User: Which surface of the bacterial UPF0311 protein BJP65_03120 does this 66-residue minibinder cover?

Target: MRDPGLELLFEATGDLSAAVTIGSTPNGLERVIPIPPGGPFEGPHIRGKMVGGYDWQLTRPDGVTVIDALYLLETDDGVHLRCRNRGLRHGDPAVMQRLAAGEEVDADEYYFRCVPEFSAPAGRYGWMNDNIFVSTGARFSQSIKVRFYRLT

Starting binder: MDMELVSKFSPEKVDIVIEIVKESKKEGMNKEDAVFNTKYIFYGTDDLDDPDFLDLLEDIAEYVNQ

Here is the predicted structure of the unmutated complex.
């Protein structure tokens, strides 16, 4: 049994400017980021654009942000894919305070990791149904960059 | 803002709380939600045990959300 490896799947950039706050619920502070159409994703074997979706974010009372996002993707050859990306963002309080204040914070200073799941139709992209993936993210003031990897 | 209360804290701490609340307002949080969000960001710090800090946070949130 070999150690797992990672192969780049694709990188995507998201626009956070349309964030909507649900507010305080019994779970914590909830907000949602509608994902506008047109955001590119690009990788060595698959590329295209975001069609839309929502990124549901819950900040727990212990400071951890729980990410639960659902995207619709369209490849450059017209194939539609569903992606559900769930994960966590957290870090040292001082780092998270700077990030929350709108400062530029190096993504290596905090934890931002997700486990995306894809559904693809049979054919050219059907291999996406038969693999496990992970992702790493970087949060900026009004955008997010996420790099997706296939677990080998 | 209550300047007697503000004077109990370092300028750096006051400034970062102000900026956090301003960023919360940009994301559509009302005053109450900005207070909860800030408390969650300060999780694990001694500041949450300080009644003066909690009062500072309420005062800043009121000031920014005017």
């Amino acid at each position: 049994m070999r150690d797992p490896g990672l192969e780049l799947l694709f990188e995507a950039t998201g626009d956070l400017s349309a964030a909507v706050t649900i507010g305080s619920t019994p779970n914590g502070l909830e907000r949602v980021i509608p994902i506008p159409p047109g955001g590119p994703f690009e990788g060595p074997h698959i590329r295209g654009k975001m069609v839309g979706g929502y990124d549901w974010q819950l900040t727990r009372p212990d400071g951890v942000t729980v990410i639960d996002a659902l995207y619709l993707l369209e490849t450059d050859d017209g194939v539609h894919l569903r992606c559900r990306n769930r994960g966590l963002r957290h870090g040292d309080p001082a780092v998270m305070q700077r990030l929350a204040a709108g400062e530029e914070v190096d993504a290596d200073e905090y934890y931002f990791r997700c486990v995306p799941e894809f559904s693809a139709p049979a054919g050219r992209y059907g291999w996406m149904n038969d693999n496990i993936f992970v992702s790493t993210g970087a949060r900026f003031s009004q955008s997010i960059k996420v790099r997706f990897y296939r677990l080998t | 803002m209550d300047m007697e209360l503000v004077s109990k804290f370092s300028p750096e701490k006051v400034d970062i709380v102000i900026e956090i609340v301003k960023e919360s307002k940009k994301e559509g949080m009302n005053k109450e939600d900005a207070v909860f969000n800030t408390k969650y960001i300060f999780y694990g710090t001694d500041d949450l045990d300080d009644p003066d800090f909690l009062d500072l946070l309420e005062d800043i949130a009121e000031y920014v959300n005017q």

Model: It covers a helix bearing target Gln97, Ala100 and Ala101, strands bearing Thr21, Ser24, Leu29 and Arg31, and a loop containing Pro61 and Asp62. The binder meets them mainly with its second and third helices. Every structure and binding outcome here comes from computation rather than measurement.

User: The first candidate is Y40N, in the binder's third helix. Tyr40 lies against target Gly28, Leu29, Thr59, Arg60 and Pro61. How does it fare?

Model: It is a poorer predicted binder than the starting design, which remains the baseline. The candidate cannot be placed reliably on the target. Asparagine probably gives up the ring's packing while adding a polar group and little tendency to form a helix.

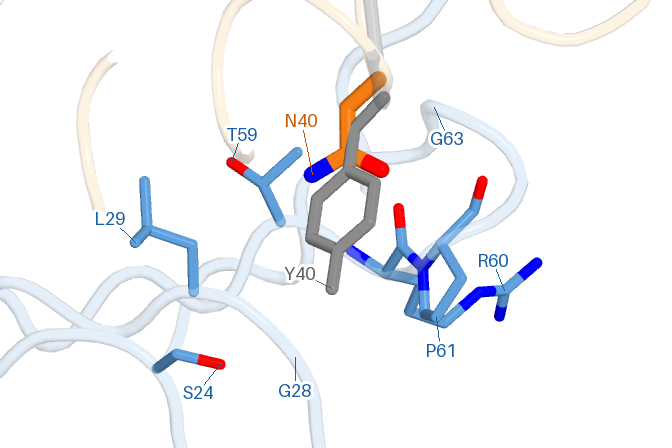
Y40N is overlaid on the baseline pose, with the old side chain gray, the new one orange, and target residues including Leu29 and Pro61 blue. These views use one predicted model apiece and draw its polar contacts as dashes; the text follows the consensus of the predictions, so the two can differ.

User: What about Y40A, replacing that same tyrosine between the target's strands and loop?

Model: This gives a better predicted binder and becomes the baseline. Ala40 touches only target Pro61, but binder Glu27 gains a backbone-to-backbone hydrogen bond with target Thr21, and binder Asp33 gains a hydrogen bond to target Ser24. Some packing elsewhere is lost. Small, helix-favoring alanine may let the binder settle differently without asparagine's drawbacks.

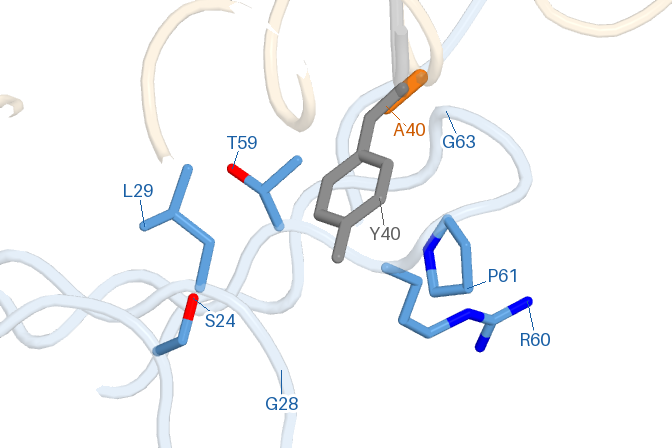
Y40A is shown with target Leu29, Thr59, Arg60 and Pro61.

User: In this baseline, Phe36, one turn earlier, rests on target Leu29 and Pro61. What does F36S do?

Model: It makes a far poorer predicted binder, with no dependable bound arrangement. The phenyl ring likely bridges those nonpolar target side chains, and serine is too short and polar to do the same.

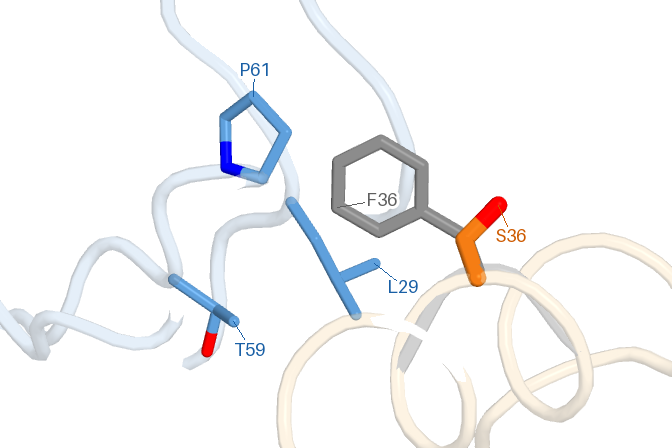
F36S is superimposed on the baseline pose beside target Leu29, Thr59 and Pro61.

User: Farther along the third helix, Phe42 contacts target Gln97. How does F42S compare?

Model: The candidate is a much poorer predicted binder, and its position on the target is uncertain. Although glutamine is polar, its methylene groups and flat amide offer a packing surface, which serine probably cannot cover.

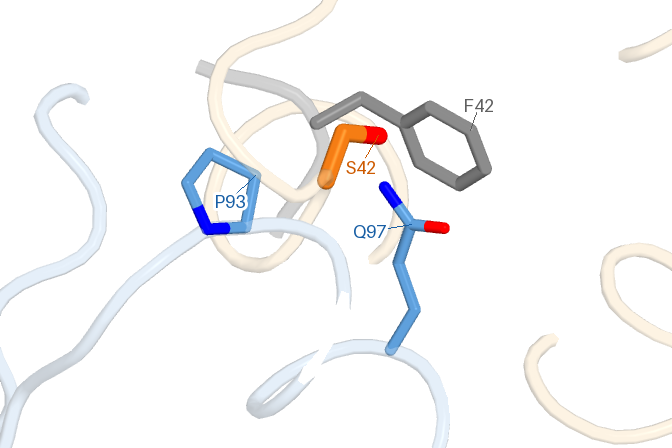
F42S is laid onto the baseline pose near target Pro93 and Gln97.

User: Glu27, in the second helix, touches target Ala19, hydrogen-bonds through its backbone to Thr21 and forms a salt bridge with Arg31. What happens with E27Q?

Model: Predicted binding is about the same, so the baseline keeps glutamate. Gln27 retains a backbone hydrogen bond to target Thr21 and replaces the salt bridge with a hydrogen bond to Arg31. A neutral polar partner seems sufficient for this arginine, though contacts gained elsewhere may also compensate.

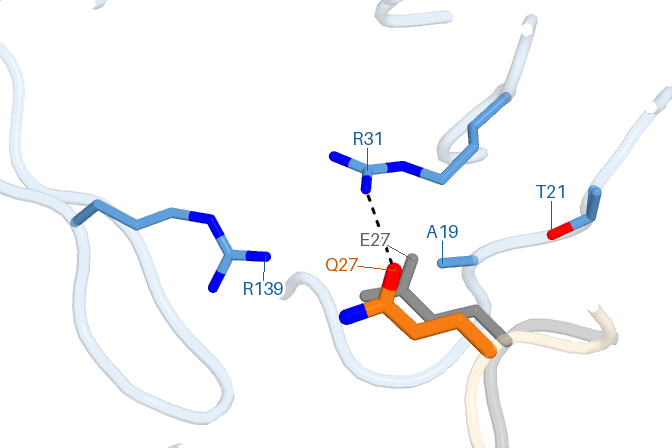
E27Q appears with target Ala19, Thr21, Arg31 and Arg139.

User: Tyr43, in the loop after the third helix, leans on target Asp62. What comes of Y43R?

Model: A poorer predicted binder results. Arg43 still touches target Asp62 and hydrogen-bonds to the backbone of Pro61, but no salt bridge appears despite the opposite charges. Binder Glu27 and Met29 lose contacts with target Thr21, and binder Ala40 leaves Pro61. Those losses may outweigh the new bond.

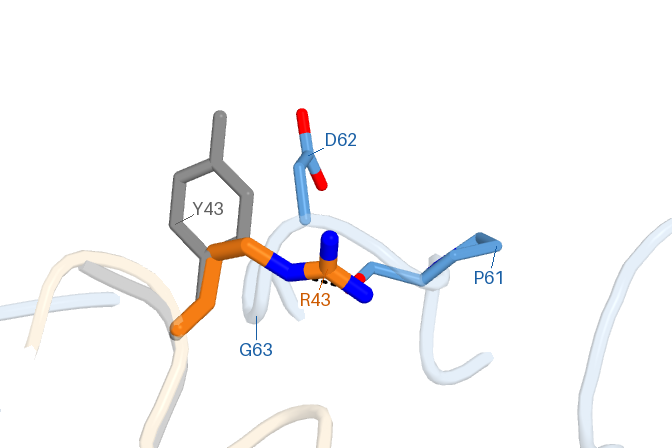
Y43R is drawn beside target Pro61, Asp62 and Gly63.

User: And Y43E, putting an acid where the tyrosine meets target Asp62?

Model: That one is a far poorer predicted binder, without a trustworthy placement. Repulsion between neighboring carboxylates is a plausible cause, on top of losing the ring.

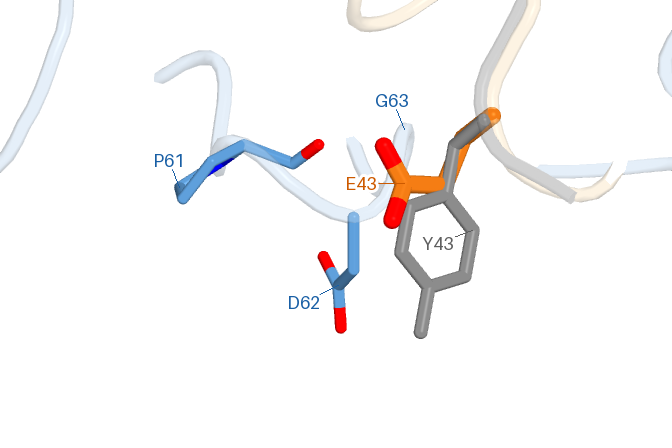
Y43E is overlaid on the baseline pose near target Pro61, Asp62 and Gly63.

User: Y43N swaps the ring against target Asp62 for a neutral amide. What is the result?

Model: It too is a much poorer predicted binder, and its contacts cannot be assigned reliably. Since asparagine is uncharged, repulsion alone cannot explain this position. The broad surface of tyrosine probably matters.

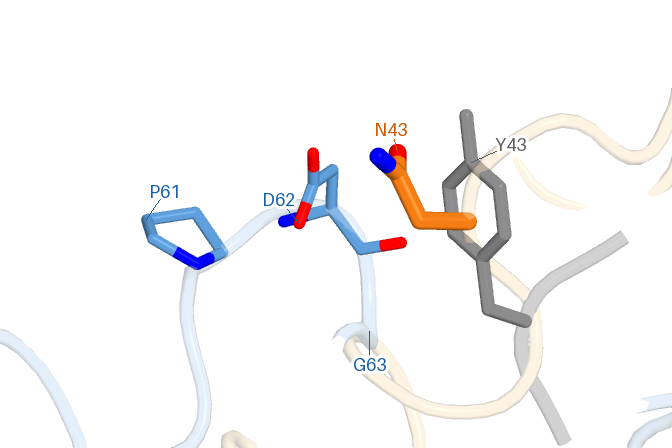
Y43N is shown with target Pro61, Asp62 and Gly63.

User: Back at Phe42, which lies against target Gln97, how does F42M do?

Model: It is a comparable predicted binder, and the baseline retains phenylalanine. Met42 preserves the Gln97 contact, while binder Ile16 and Ile41 pick up target Arg98 and Met96, respectively. This suggests that nonpolar bulk is enough here, with or without a ring.

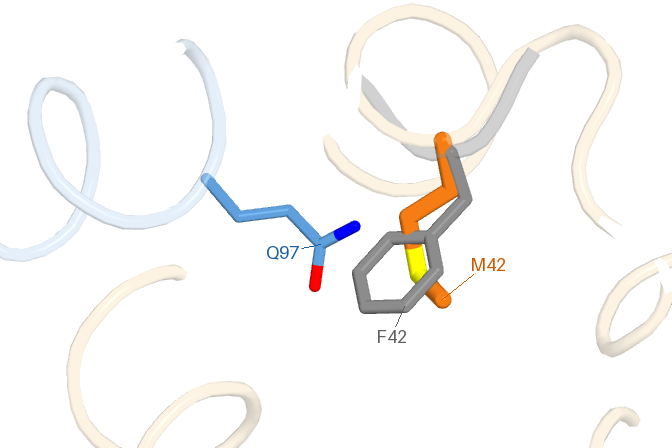
F42M appears next to target Gln97.

User: F36G removes the side chain that spans target Leu29 and Pro61. Where does that leave the design?

Model: It becomes a far poorer predicted binder with no well-defined position on the target. As with serine, the missing ring is the likely cause, and glycine's flexibility may also loosen the helix.

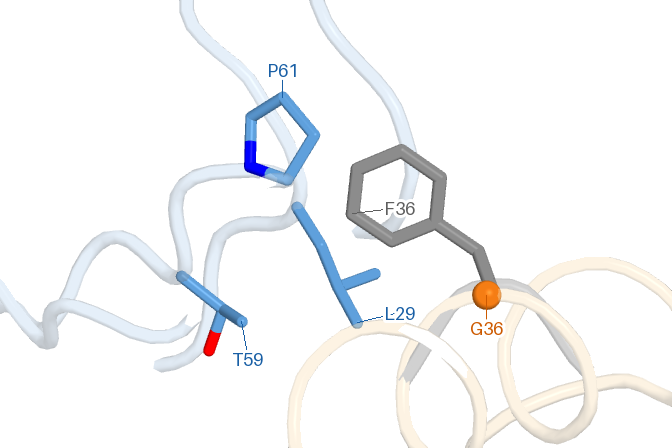
F36G is superimposed on the baseline pose with target Leu29, Thr59 and Pro61.

User: What if F42N puts an amide in place of the ring touching target Gln97?

Model: The substitution yields a poorer predicted binder whose bound geometry is unresolved. Amides can hydrogen-bond to each other in principle, but the serine, methionine and asparagine results together point to a preference for a sizable nonpolar side chain.

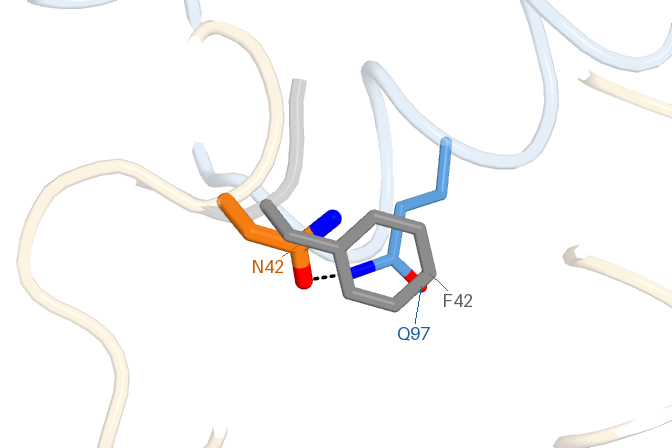
F42N is drawn alongside target Gln97.

User: In the second helix, Glu23 currently touches target Ala101. How does E23N turn out?

Model: It is a better predicted binder, so E23N joins Y40A in the baseline. Asn23 hydrogen-bonds to the backbone of target Ala100 and Ala101. Carbonyls at the end of a helix often lack partners, and asparagine can donate hydrogen bonds where glutamate cannot. That may outweigh the contacts binder Glu27 and Met29 lose on the target's strands.

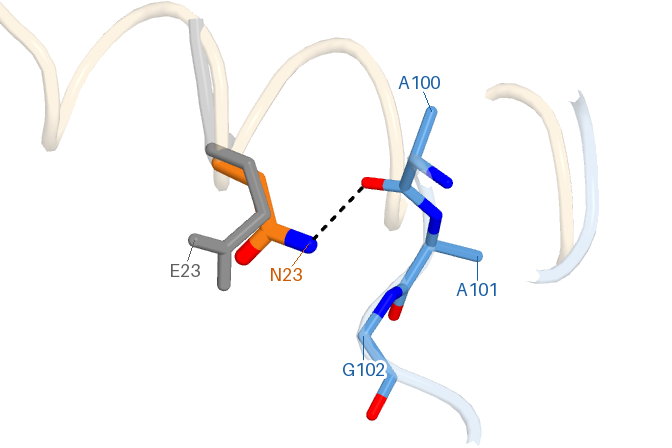
E23N is shown with target Ala100, Ala101 and Gly102.

User: Asp33, in the third helix, hydrogen-bonds to target Ser24 and contacts Leu29. What does D33T bring?

Model: The result is a much poorer predicted binder. Thr33 loses those interactions and touches target Thr21 instead. Its branched side chain probably cannot put an oxygen where aspartate meets the serine.

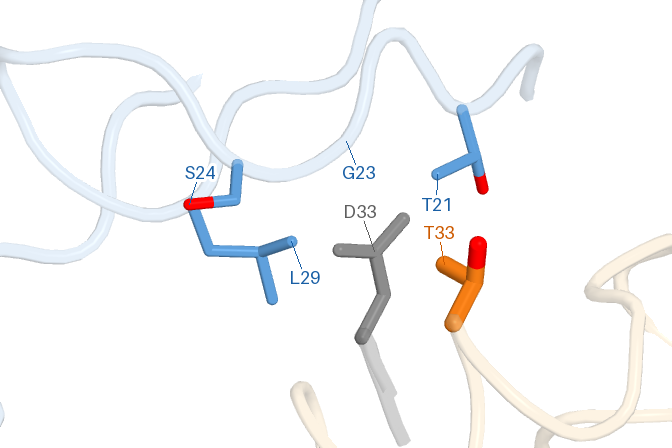
D33T appears among target Thr21, Gly23, Ser24 and Leu29.

User: Binder Ala40 sits against target Pro61. How about A40V?

Model: Valine makes a far poorer predicted binder. It only grazes target Thr59, Arg60, Pro61 and Gly63, and binder Phe36 loses its contact with Pro61. Branching next to the backbone may disturb the helix and its fit, without supplying the broad packing that tyrosine offers.

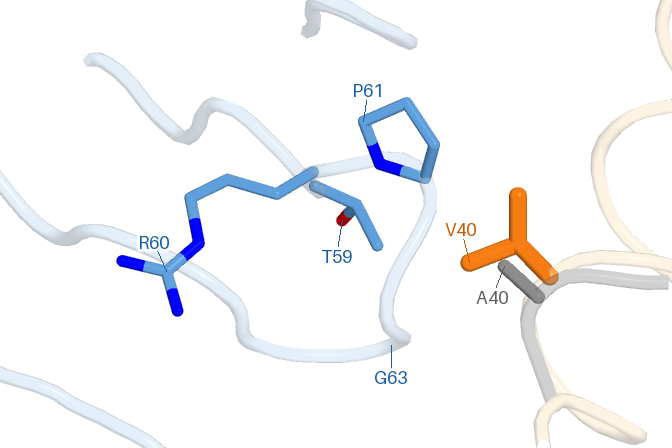
A40V is drawn with target Thr59, Arg60, Pro61 and Gly63.

User: Its neighbor Ile41 contacts target Gln97 and Ala100. What is the effect of I41A?

Model: This candidate is a far better predicted binder, and I41A enters the baseline alongside Y40A and E23N. Ala41 still touches target Gln97 and now hydrogen-bonds to it through its own backbone. Binder Phe36 gains target Thr59 and Arg60, and binder Asn23 gains packing against target Ala101, although binder Ile16 and Glu19 lose contacts with the target helix. The smaller side chain may allow the third helix to seat more snugly.

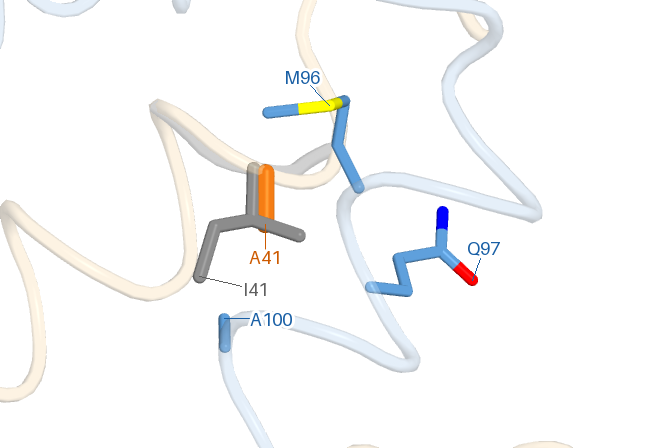
I41A is shown beside target Met96, Gln97 and Ala100.

User: Ile20, in the second helix, nestles against target Gln97, Ala100 and Ala101. How does I20Q compare?

Model: It is a much poorer predicted binder, with no convincing placement. The target's alanine methyl groups form a nonpolar patch that likely suits isoleucine, whereas burying an amide there would cost it hydrogen bonds to water.

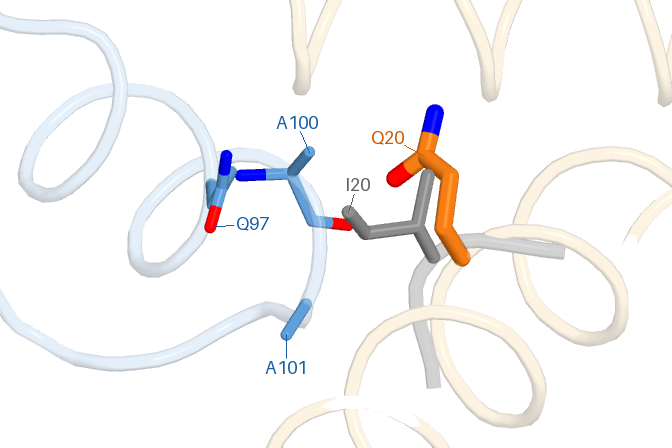
I20Q appears with target Gln97, Ala100 and Ala101.

User: Binder Asn23 now hydrogen-bonds to the backbone of target Ala100 and touches Ala101. What follows from N23Y?

Model: A far poorer predicted binder emerges, and how it would sit is unclear. Tyrosine is probably too long and bulky to reproduce asparagine's close bond at the end of the target helix.

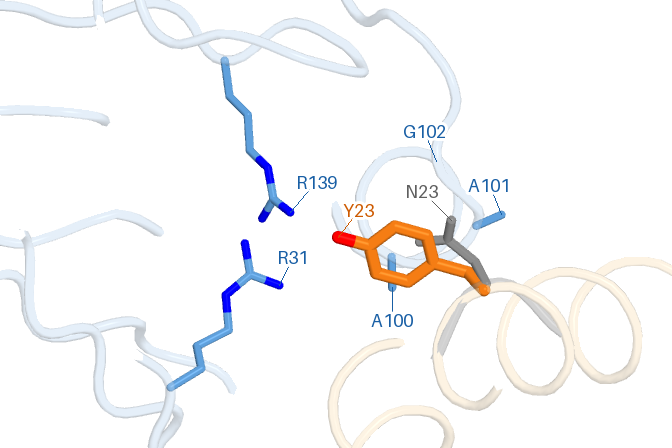
N23Y is laid onto the baseline pose near target Arg31, Ala100, Ala101 and Arg139.

User: Binder Tyr43 still rests on target Asp62. What does Y43L do?

Model: Leucine gives a much poorer predicted binder. It keeps the Asp62 contact, but binder Phe36 loses target Arg60 and Pro61. The local contact does not explain the drop, though tyrosine's flat ring may help position the binder along this target loop.

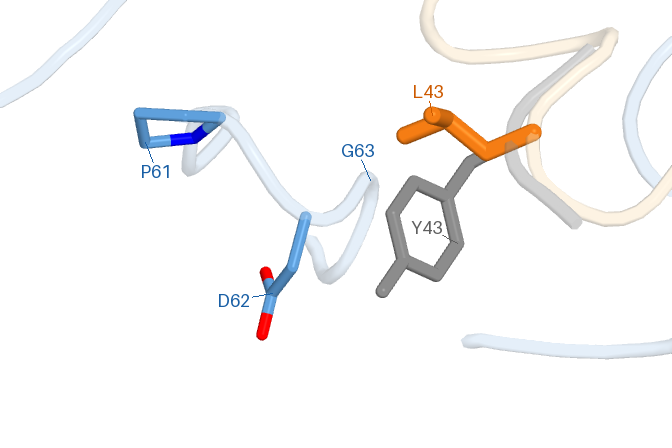
Y43L is drawn next to target Pro61, Asp62 and Gly63.

User: Which candidate ranks highest overall?

Model: The one combining E23N, Y40A and I41A. It is a far better predicted binder than the starting design, and its interface is modelled with confidence.

Its sequence is: MDMELVSKFSPEKVDIVIEIVKNSKKEGMNKEDAVFNTKAAFYGTDDLDDPDFLDLLEDIAEYVNQ

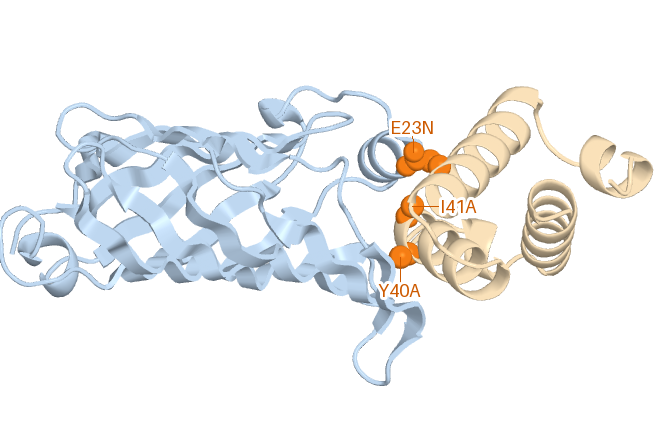
The whole complex shows the target in pale blue and the binder in pale orange, with the E23N, Y40A and I41A side chains as orange spheres.

User: So what does this target want from a binder?

Model: The predictions favor nonpolar or aromatic packing at particular binder positions. Ile20 covers the target's Ala100 and Ala101, Phe36 spans the surface from Leu29 to Pro61, and phenylalanine or methionine at 42 lies against Gln97. Beside target Asp62, tyrosine at 43 is preferred over every replacement tried.

They also favor well-placed polar groups: binder Asn23 for the backbone at the end of the target helix, Asp33 for target Ser24, and either glutamate or glutamine at 27 for target Arg31.

At binder positions 40 and 41 they favor alanine, even though larger side chains touch more of the target, probably because it leaves room for neighboring contacts to form. They argue against branched side chains at those positions, asparagine at 40, polar replacements at 20 or 42, tyrosine at 23, threonine at 33, and removing the ring at 36 or 43.